Student: What surface does this antibody Fv cover on its target, the plant 60S ribosomal protein L14?

Target: MRYVEIGRLALVNYGKEYGRLLVIVDVIDQNKALVDAPDMVRSQMNLKRLSLTDIKIDIKRVPKKRALIEAMETAEGWNYQAGACKTQKGE

Starting Fv: VH: QVQLRESGPGLVKPSQTLSLTCTVSGDSVTSSGKSWNWIRQRPGRGLEWIGYIDGSGSTSYNPSLRSRIAISLETAKNQLSLRLSSVSAADTAIYYCARASPTISRFWLVVYFDFWGQGTLVTVSS VL: DIQMTQSPSSLSASVGDRVTITCRASHNININLNWYQQKPGKAPKLLIYAASRLQSGVPSRFSGSGSRTDFTLTISSLQPEDFAAYYCQQESEHTWTFGQGTRLEIK

Computed backbone of the complex, before any changes:
């Protein structure tokens, strides 16, 4: 199941950074999450810009950047068939 | 191996609806992450993207043609279709269907047209 | 929607030349830019994806560079089979666009 939760891999499906894969590192409120990826600056993002994937990585809340990078690279075998979809309209 | 083939009438009269079918073999039109596209090329002109449909039925259309386009899936036959209404001589073109497939490049999901049909010429003429 | 402008529209060159074709996007498209080659009477063929990644089976004389709005396709040493039309194509949003194309001709 695809929940908004720490460690959830998501695709930016609207606006700036469209097509970026990133991870939810904290849930701010019902509309916003703190997101990060190896080549970006950790930032808040509106959840309506995100399409959730089936992939969840095992990380702590608000992990250090190095720990996040290691976790994402360990999951590098990400199978895009596991739910990453650039054409799916937002919910 | 994946193959796409366009079919339909080669001649359509002005004001009528252009209808084309693309038959897919070697893959399912409902495959996750894929989209099924129509692209055309008018005589002496460049490529023009018409629109896509994905396996879930979600569509996106070229804004300049949007009011005249309908793209749909026939999953039982593993086909996609294009309907372009109210055609004129400006719609004379070679029409291609193409699969768009995803890959990951440095934590970006990117998409490109990896398989194309051979194209079918549609002439709009009285 | 995002407009893609290719330059030049046509180019004459000789075998062995270094050829550069540019593509400019009206909006930031990050690395969401592909290059295609099309020979007369044939469907297009993918050369470069993600701005700079060479597709399998494509000769290494082809390379792509750029990000955001400015992109370049380079052929380092032109071969006879490279005389074709070249198109950039953006896939940054749900509406996709091709550049108008560049026709590469033998001088």
């Amino acid at each position: 199941m695809r929940y908004v939760e720490i460690g959830r891999l998501a695709l930016v499906n609207y606006g700036k950074e469209y097509g970026r894969l990133l991870v939810i590192v904290d849930v701010i409120d019902q509309n916003k999450a703190l997101v990060d990826a190896p080549d970006m600056v950790r930032s808040q993002m509106n959840l309506k810009r995100l399409s959730l994937t089936d992939i969840k990585i095992d990380i702590k809340r608000v992990p250090k950047k190095r720990a996040l990078i290691e976790a994402m690279e360990t999951a590098e075998g990400w199978n895009y068939q596991a739910g990453a979809c650039k054409t799916q309209k937002g919910e | 191996q994946v193959q796409l083939r366009e079919s339909g009438p080669g001649l359509v009269k002005p004001s009528q609806t252009l209808s084309l079918t693309c038959t897919v073999s070697g893959d399912s039109v409902t495959s996750s992450g894929k989209s099924w596209n129509w692209i055309r090329q008018r005589p002496g002109r460049g490529l023009e993207w018409i629109g896509y449909i994905d396996g879930s039925g979600s569509t996106s259309y070229n804004p300049s043609l949007r009011s005249r386009i309908a793209i749909s899936l026939e999953t039982a036959k593993n086909q996609l279709s294009l309907r372009l209404s109210s055609v004129s001589a400006a719609d004379t073109a070679i029409y291609y269907c193409a699969r768009a497939s995803p890959t990951i490049s440095r934590f970006w999901l990117v998409v490109y047209f990896d398989f194309w049909g051979q194209g079918t010429l549609v002439t709009v003429s009285s | 929607d995002i407009q893609m402008t290719q330059s030049p529209s046509s180019l004459s060159a000789s075998v062995g030349d270094r050829v550069t074709i540019t593509c400019r996007a009206s909006h930031n498209i990050n690395i969401n830019l592909n290059w295609y080659q099309q020979k007369p009477g044939k469907a297009p063929k993918l050369l470069i994806y993600a701005a700079s990644r060479l597709q399998s089976g494509v000769p290494s004389r082809f390379s792509g560079s750029g990000s955001r709005t400015d992109f370049t396709l380079t052929i380092s040493s032109l071969q006879p089979e490279d005389f074709a039309a070249y198109y950039c194509q953006q896939e940054s949003e749900h509406t996709w666009t091709f550049g108008q194309g560049t026709r590469l001709e033998i001088k």

Tutor: Numbering each chain sequentially, VH CDR-H3 lies along the target's G19–L21 strand and reaches P38, M72 and W78. VL meets target Y18 and K86, while CDR-H2 touches T87 and K89. All structures and binding effects here are computed, not measured.

Student: What happens with VH G33Q and F107L together?

Tutor: G33 grazes target A84. F107 pairs its backbone with target L21 and rests against P38, M72 and W78. The variant scores far below the starting sequence, with no reliable pose. Losing the ring or crowding the glycine's spot could each explain it.

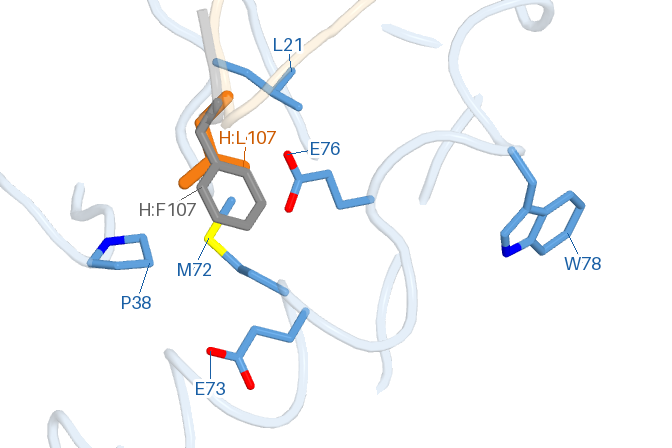
VH F107L near target L21, P38, M72 and W78, with the old side chain gray, the new one orange and target residues blue. The close-ups each come from a single predicted structure, whose polar contacts are dashed; the text counts only contacts that most of the models share.

Student: And VH I104M with VL N32S?

Tutor: I104 touches target L21 and W78, and N32 hydrogen-bonds to K86 and the Y18 backbone. A weaker binder is expected. Methionine adds target N79, but the shorter serine loses those hydrogen bonds, which may be the cost.

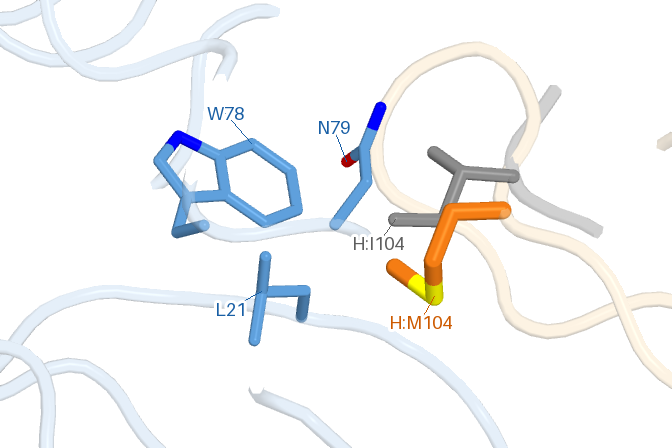
VH I104M beside target L21, W78 and N79.

Student: What about VH F107Y with W108V?

Tutor: F107 sits by target P38, and W108 covers E17, G19 and R20. The pair is predicted to be strongly deleterious. No dependable pose emerges; perhaps valine is too small to cover the strand.

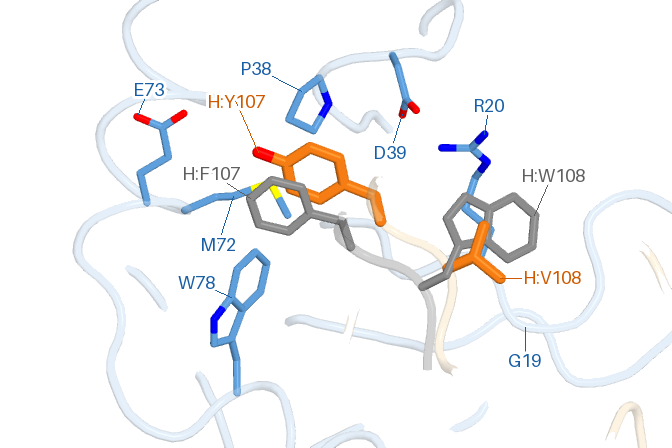
VH F107Y and W108V with target G19, R20, P38 and M72.

Student: How do VH T59D and VL E91Q fare?

Tutor: T59 makes a backbone hydrogen bond to target K89, and E91 a salt bridge and backbone hydrogen bond to K86. They are predicted to be neutral. D59 adds a salt bridge to K89, Q91 disengages, and the shifted pose separates VH Y52 and D54 from target T87. Gains and losses may cancel, and the parent sequence stays.

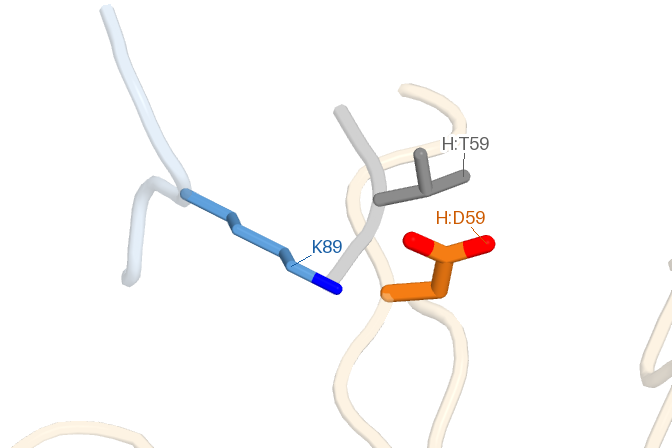
VH T59D beside target K89.

Student: Suppose VL takes E91W and S92F.

Tutor: E91 holds target K86, while S92 only brushes Y18. This variant scores above the parent sequence and replaces it. Both new rings lie against target Y18, and VL E93 and H94 gain hydrogen bonds to the target's G15 and T87 backbones. Burying the tyrosine plausibly outweighs losing the salt bridge and CDR-H2's contacts with T87.

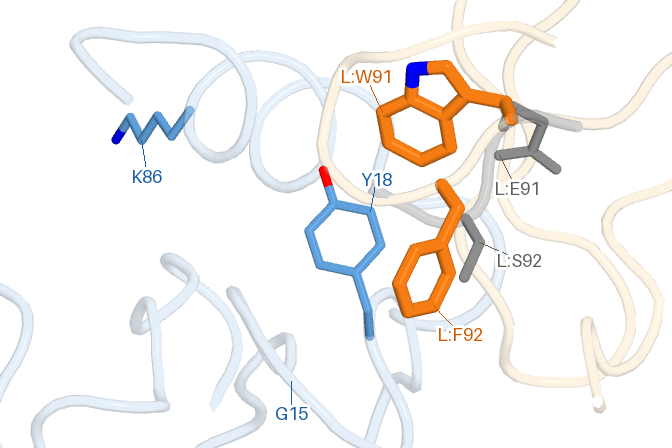
VL E91W and S92F with target G15, Y18 and K86.

Student: From there, what about VH I104L and VL N32L?

Tutor: I104 touches target W78, and N32 now just skims Y18. The predicted effect is neutral, so neither is kept. L104 retains W78 and L32 settles against Y18, but the pose moves and VL H94 loses its bond to target T87, possibly offsetting the gain.

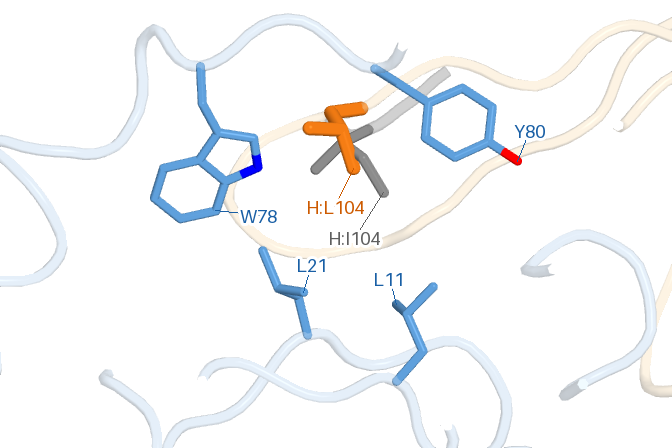
VH I104L among target L11, L21, W78 and Y80.

Student: And VH I104L with W108F?

Tutor: These residues contact target W78 and the E17–R20 stretch, respectively. The variant is expected to be a much weaker binder, and its placement is uncertain. The smaller ring might be responsible, but the combination leaves that open.

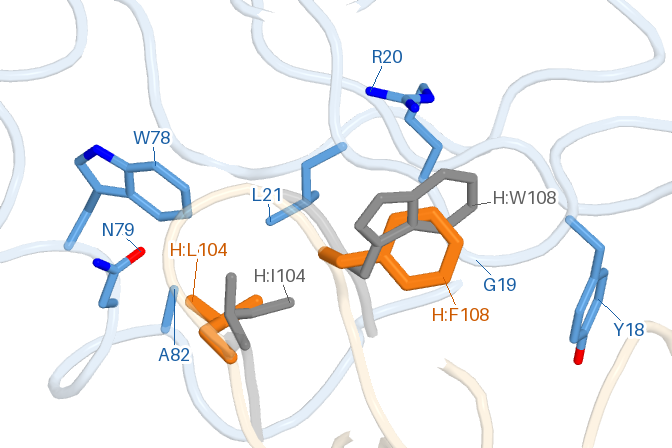
VH W108F and I104L near target G19, R20, L21 and W78.

Student: What does VH F107Y do alongside VL E93D?

Tutor: F107 meets target L21, P38 and W78; E93 lies against Y14 and Y18 and hydrogen-bonds to the G15 backbone. The result scores far below the parent sequence, without a trustworthy pose. Aspartate may be too short to reach G15, though the tyrosine could contribute.

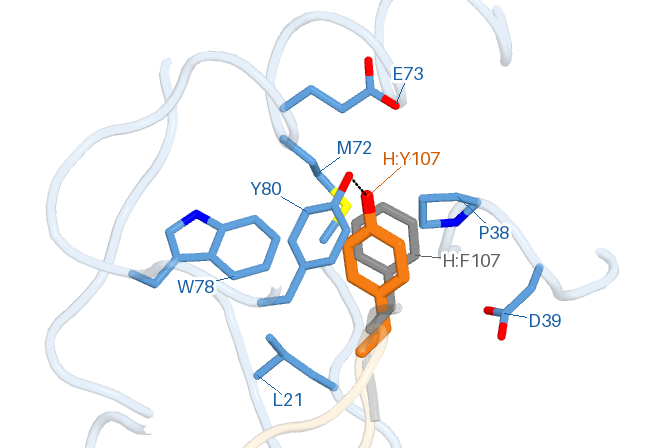
VH F107Y near target L21, P38, M72 and W78.

Student: How about VH S58E and I104L with VL W91E?

Tutor: S58 has no lasting contact, I104 touches target W78, and W91 leans on Y18. The set is predicted to be deleterious. E58 stays free, L104 keeps W78, and E91 recovers the K86 salt bridge but leaves Y18. That bridge seems insufficient to pay for the other changes.

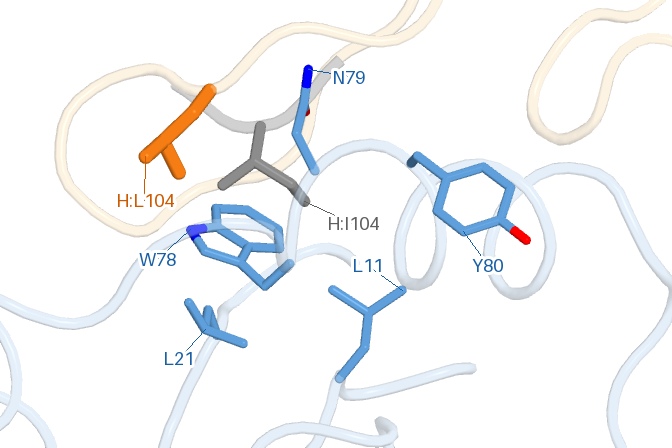
VH I104L with target L21, W78 and Y80.

Student: What if VH W108Y accompanies VL F92M?

Tutor: W108 spans target E17, G19 and R20, and F92 rests on Y18. Expect a much weaker binder. With no credible pose to inspect, I can only suspect that altering both aromatic contacts loosens the hold on this stretch.

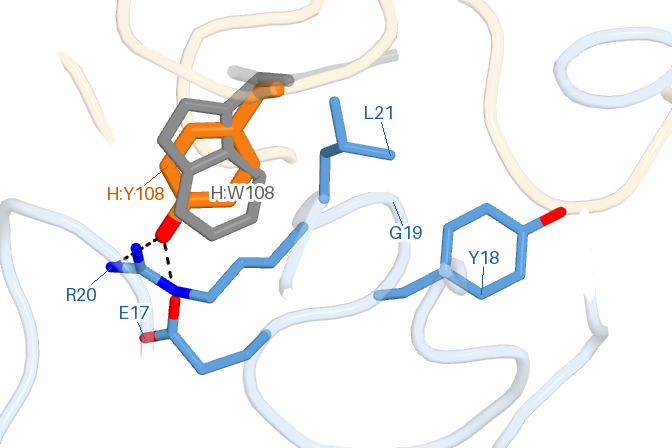
VH W108Y along target E17 through L21.

Student: And VH S58W with V111R?

Tutor: Neither original residue steadily touches the target in the parent sequence. The mutations are predicted to be strongly deleterious, leaving the pose unresolved. Lost contacts cannot explain this; added bulk or charge might disturb the loops.

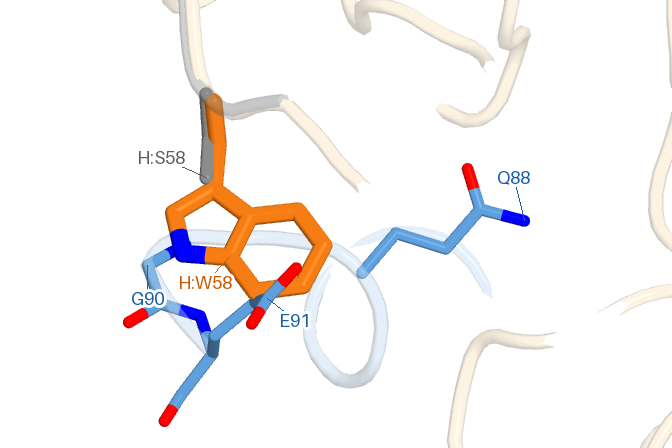
VH S58W near target Q88, G90 and E91, with the variant laid onto the earlier design's pose.

Student: What comes of VH S56A and S60L?

Tutor: Both serines lack steady target contacts. The variant scores below the parent sequence. A56 remains free and L60 grazes target K89, while the pose shifts and VL H94 loses its bond to target T87. The cost may be indirect.

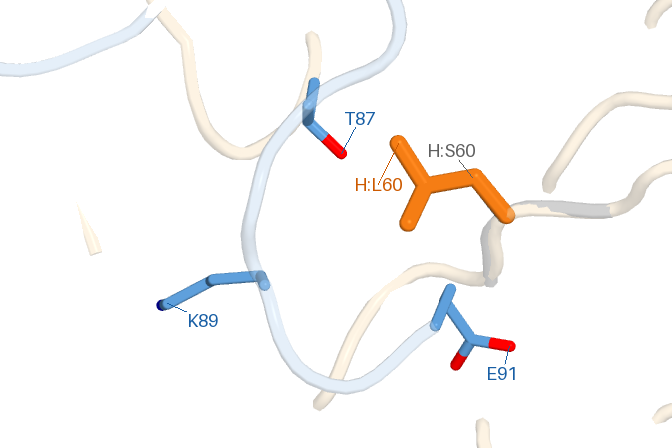
VH S60L near target T87, K89 and E91, with the old binder laid onto the new pose.

Student: Now take VH F107W and W108F with VL N32L.

Tutor: F107 contacts target L21, P38 and W78, W108 covers E17, G19 and R20, and N32 skims Y18. This is expected to be a stronger binder and becomes the parent sequence. In a shifted pose, W107 adds target M72 and E73, F108 keeps G19 and R20, and L32 meets Y18. Broader nonpolar contact may help. W108F also appeared in a much poorer variant, so its effect seems to depend on its partners.

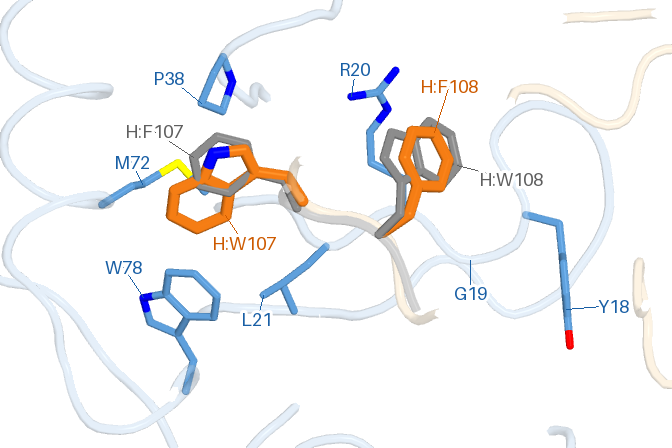
VH F107W and W108F with target G19, R20, L21, P38, M72 and W78.

Student: What about VH S32A with F108L?

Tutor: S32 brushes target G83, and F108 lies over G19 and R20. Together they are predicted to be deleterious. A32 loses contact, L108 only grazes Y18 through R20, and VH P102 and I104 leave target A82 and W78. A flat ring probably covers the strand's glycine better than a branched chain.

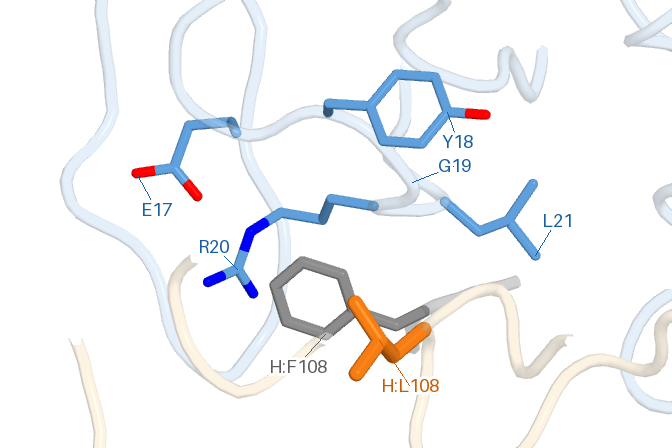
VH F108L along target E17 through L21.

Student: And VH S58E with I104L on this parent sequence?

Tutor: S58 is free of the target, and I104 touches W78. The pair scores far below the parent sequence. E58 grazes target K89, and L104 moves to L21, E76 and Y80. VH P102 loses target A82 and VL H94 its bond to T87, but these changes hardly explain so large a drop.

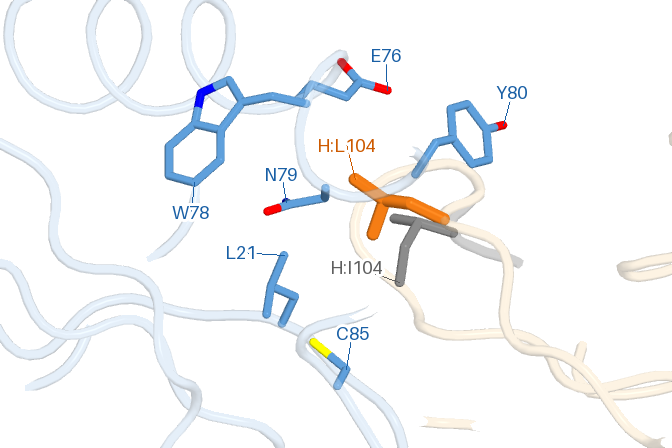
VH I104L among target L21, E76, W78 and Y80.

Student: What of VH P102K and F108D with VL E93A?

Tutor: P102 touches target A82, F108 covers G19 and R20, and E93 engages Y14, G15 and Y18. A much weaker binder is expected, with no settled pose. Losing the proline's rigidity, the ring or the glutamate's hydrogen bond could each hurt.

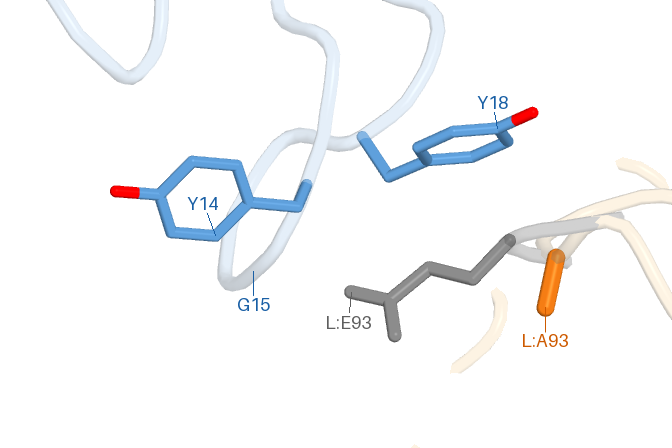
VL E93A near target Y14, G15 and Y18, with the variant laid onto the earlier design's pose.

Student: How do VH D54T and VL H94Y compare?

Tutor: D54 brushes target Q88. H94 contacts Y18 and T87 through K89, hydrogen-bonding to the T87 backbone. The variant scores below the parent sequence. T54 sits closer to Q88, while Y94 trades the T87 bond for a backbone hydrogen bond to Y18. That exchange may be unfavorable despite the extra packing.

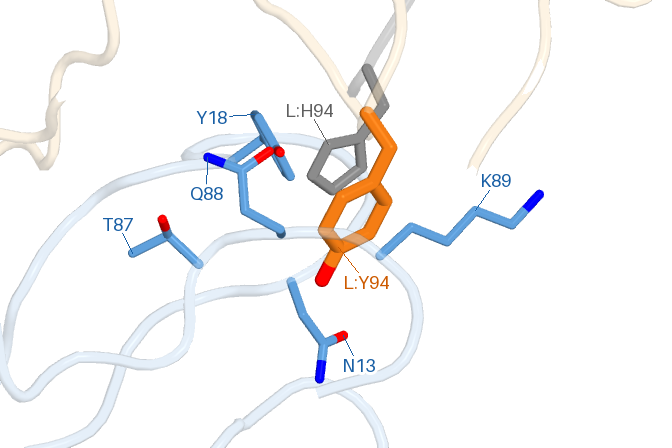
VL H94Y with target Y18, T87, Q88 and K89.

Student: And VH W107Y with VL W91H?

Tutor: W107 pairs with the target's L21 backbone and touches P38, M72, E73 and W78; W91 by now only grazes Y18. The mutations are predicted to be beneficial and are kept. Y107 retains L21, P38 and M72, and H91 still grazes Y18, so contacts don't explain the gain. Y107 appeared in much poorer variants earlier, which suggests that context matters.

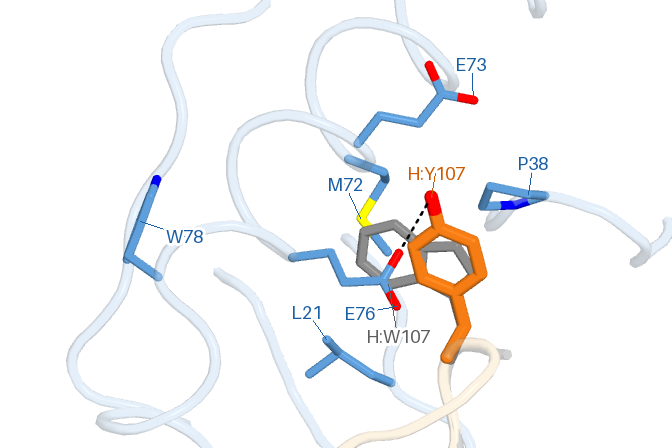
VH W107Y with target L21, P38, M72, E73 and W78.

Student: Which design is best overall?

Tutor: That last one, which scores far above the start and has a confidently modelled interface. It carries VH F107Y and W108F, and VL N32L, E91H and S92F.

Final Fv: VH: QVQLRESGPGLVKPSQTLSLTCTVSGDSVTSSGKSWNWIRQRPGRGLEWIGYIDGSGSTSYNPSLRSRIAISLETAKNQLSLRLSSVSAADTAIYYCARASPTISRYFLVVYFDFWGQGTLVTVSS VL: DIQMTQSPSSLSASVGDRVTITCRASHNINILLNWYQQKPGKAPKLLIYAASRLQSGVPSRFSGSGSRTDFTLTISSLQPEDFAAYYCQQHFEHTWTFGQGTRLEIK

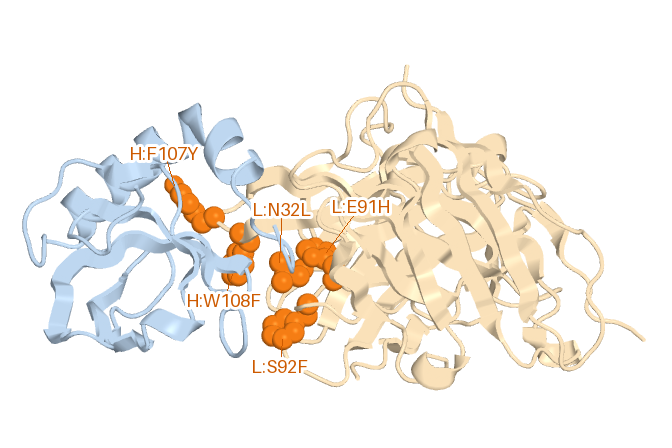
The whole final complex, with the target pale blue, the binder pale orange and side chains differing from the start as orange spheres.

Student: So what does this target want from a binder?

Tutor: The predictions favor a CDR-H3 whose backbone pairs with target L21 and G19 through VH 107 and 109. They favor an aromatic at VH 107 against target P38 and M72, a flat ring at VH 108 over G19 and R20, and leucine at VH 109 against L11. Which rings work depends on the surrounding sequence.

They also favor enclosing target Y18 with nonpolar VL L32 and F92, keeping VL E93 to reach the target's G15 backbone, and keeping VL H94 by target K89. The salt bridge to target K86 appears dispensable.

They discourage nonaromatic residues at VH 107 or 108, shortening VL E93, and adding bulk or charge at VH 58 or 111, and VH I104L never features in an improvement. Since every variant combines mutations, these single-position preferences remain inferences.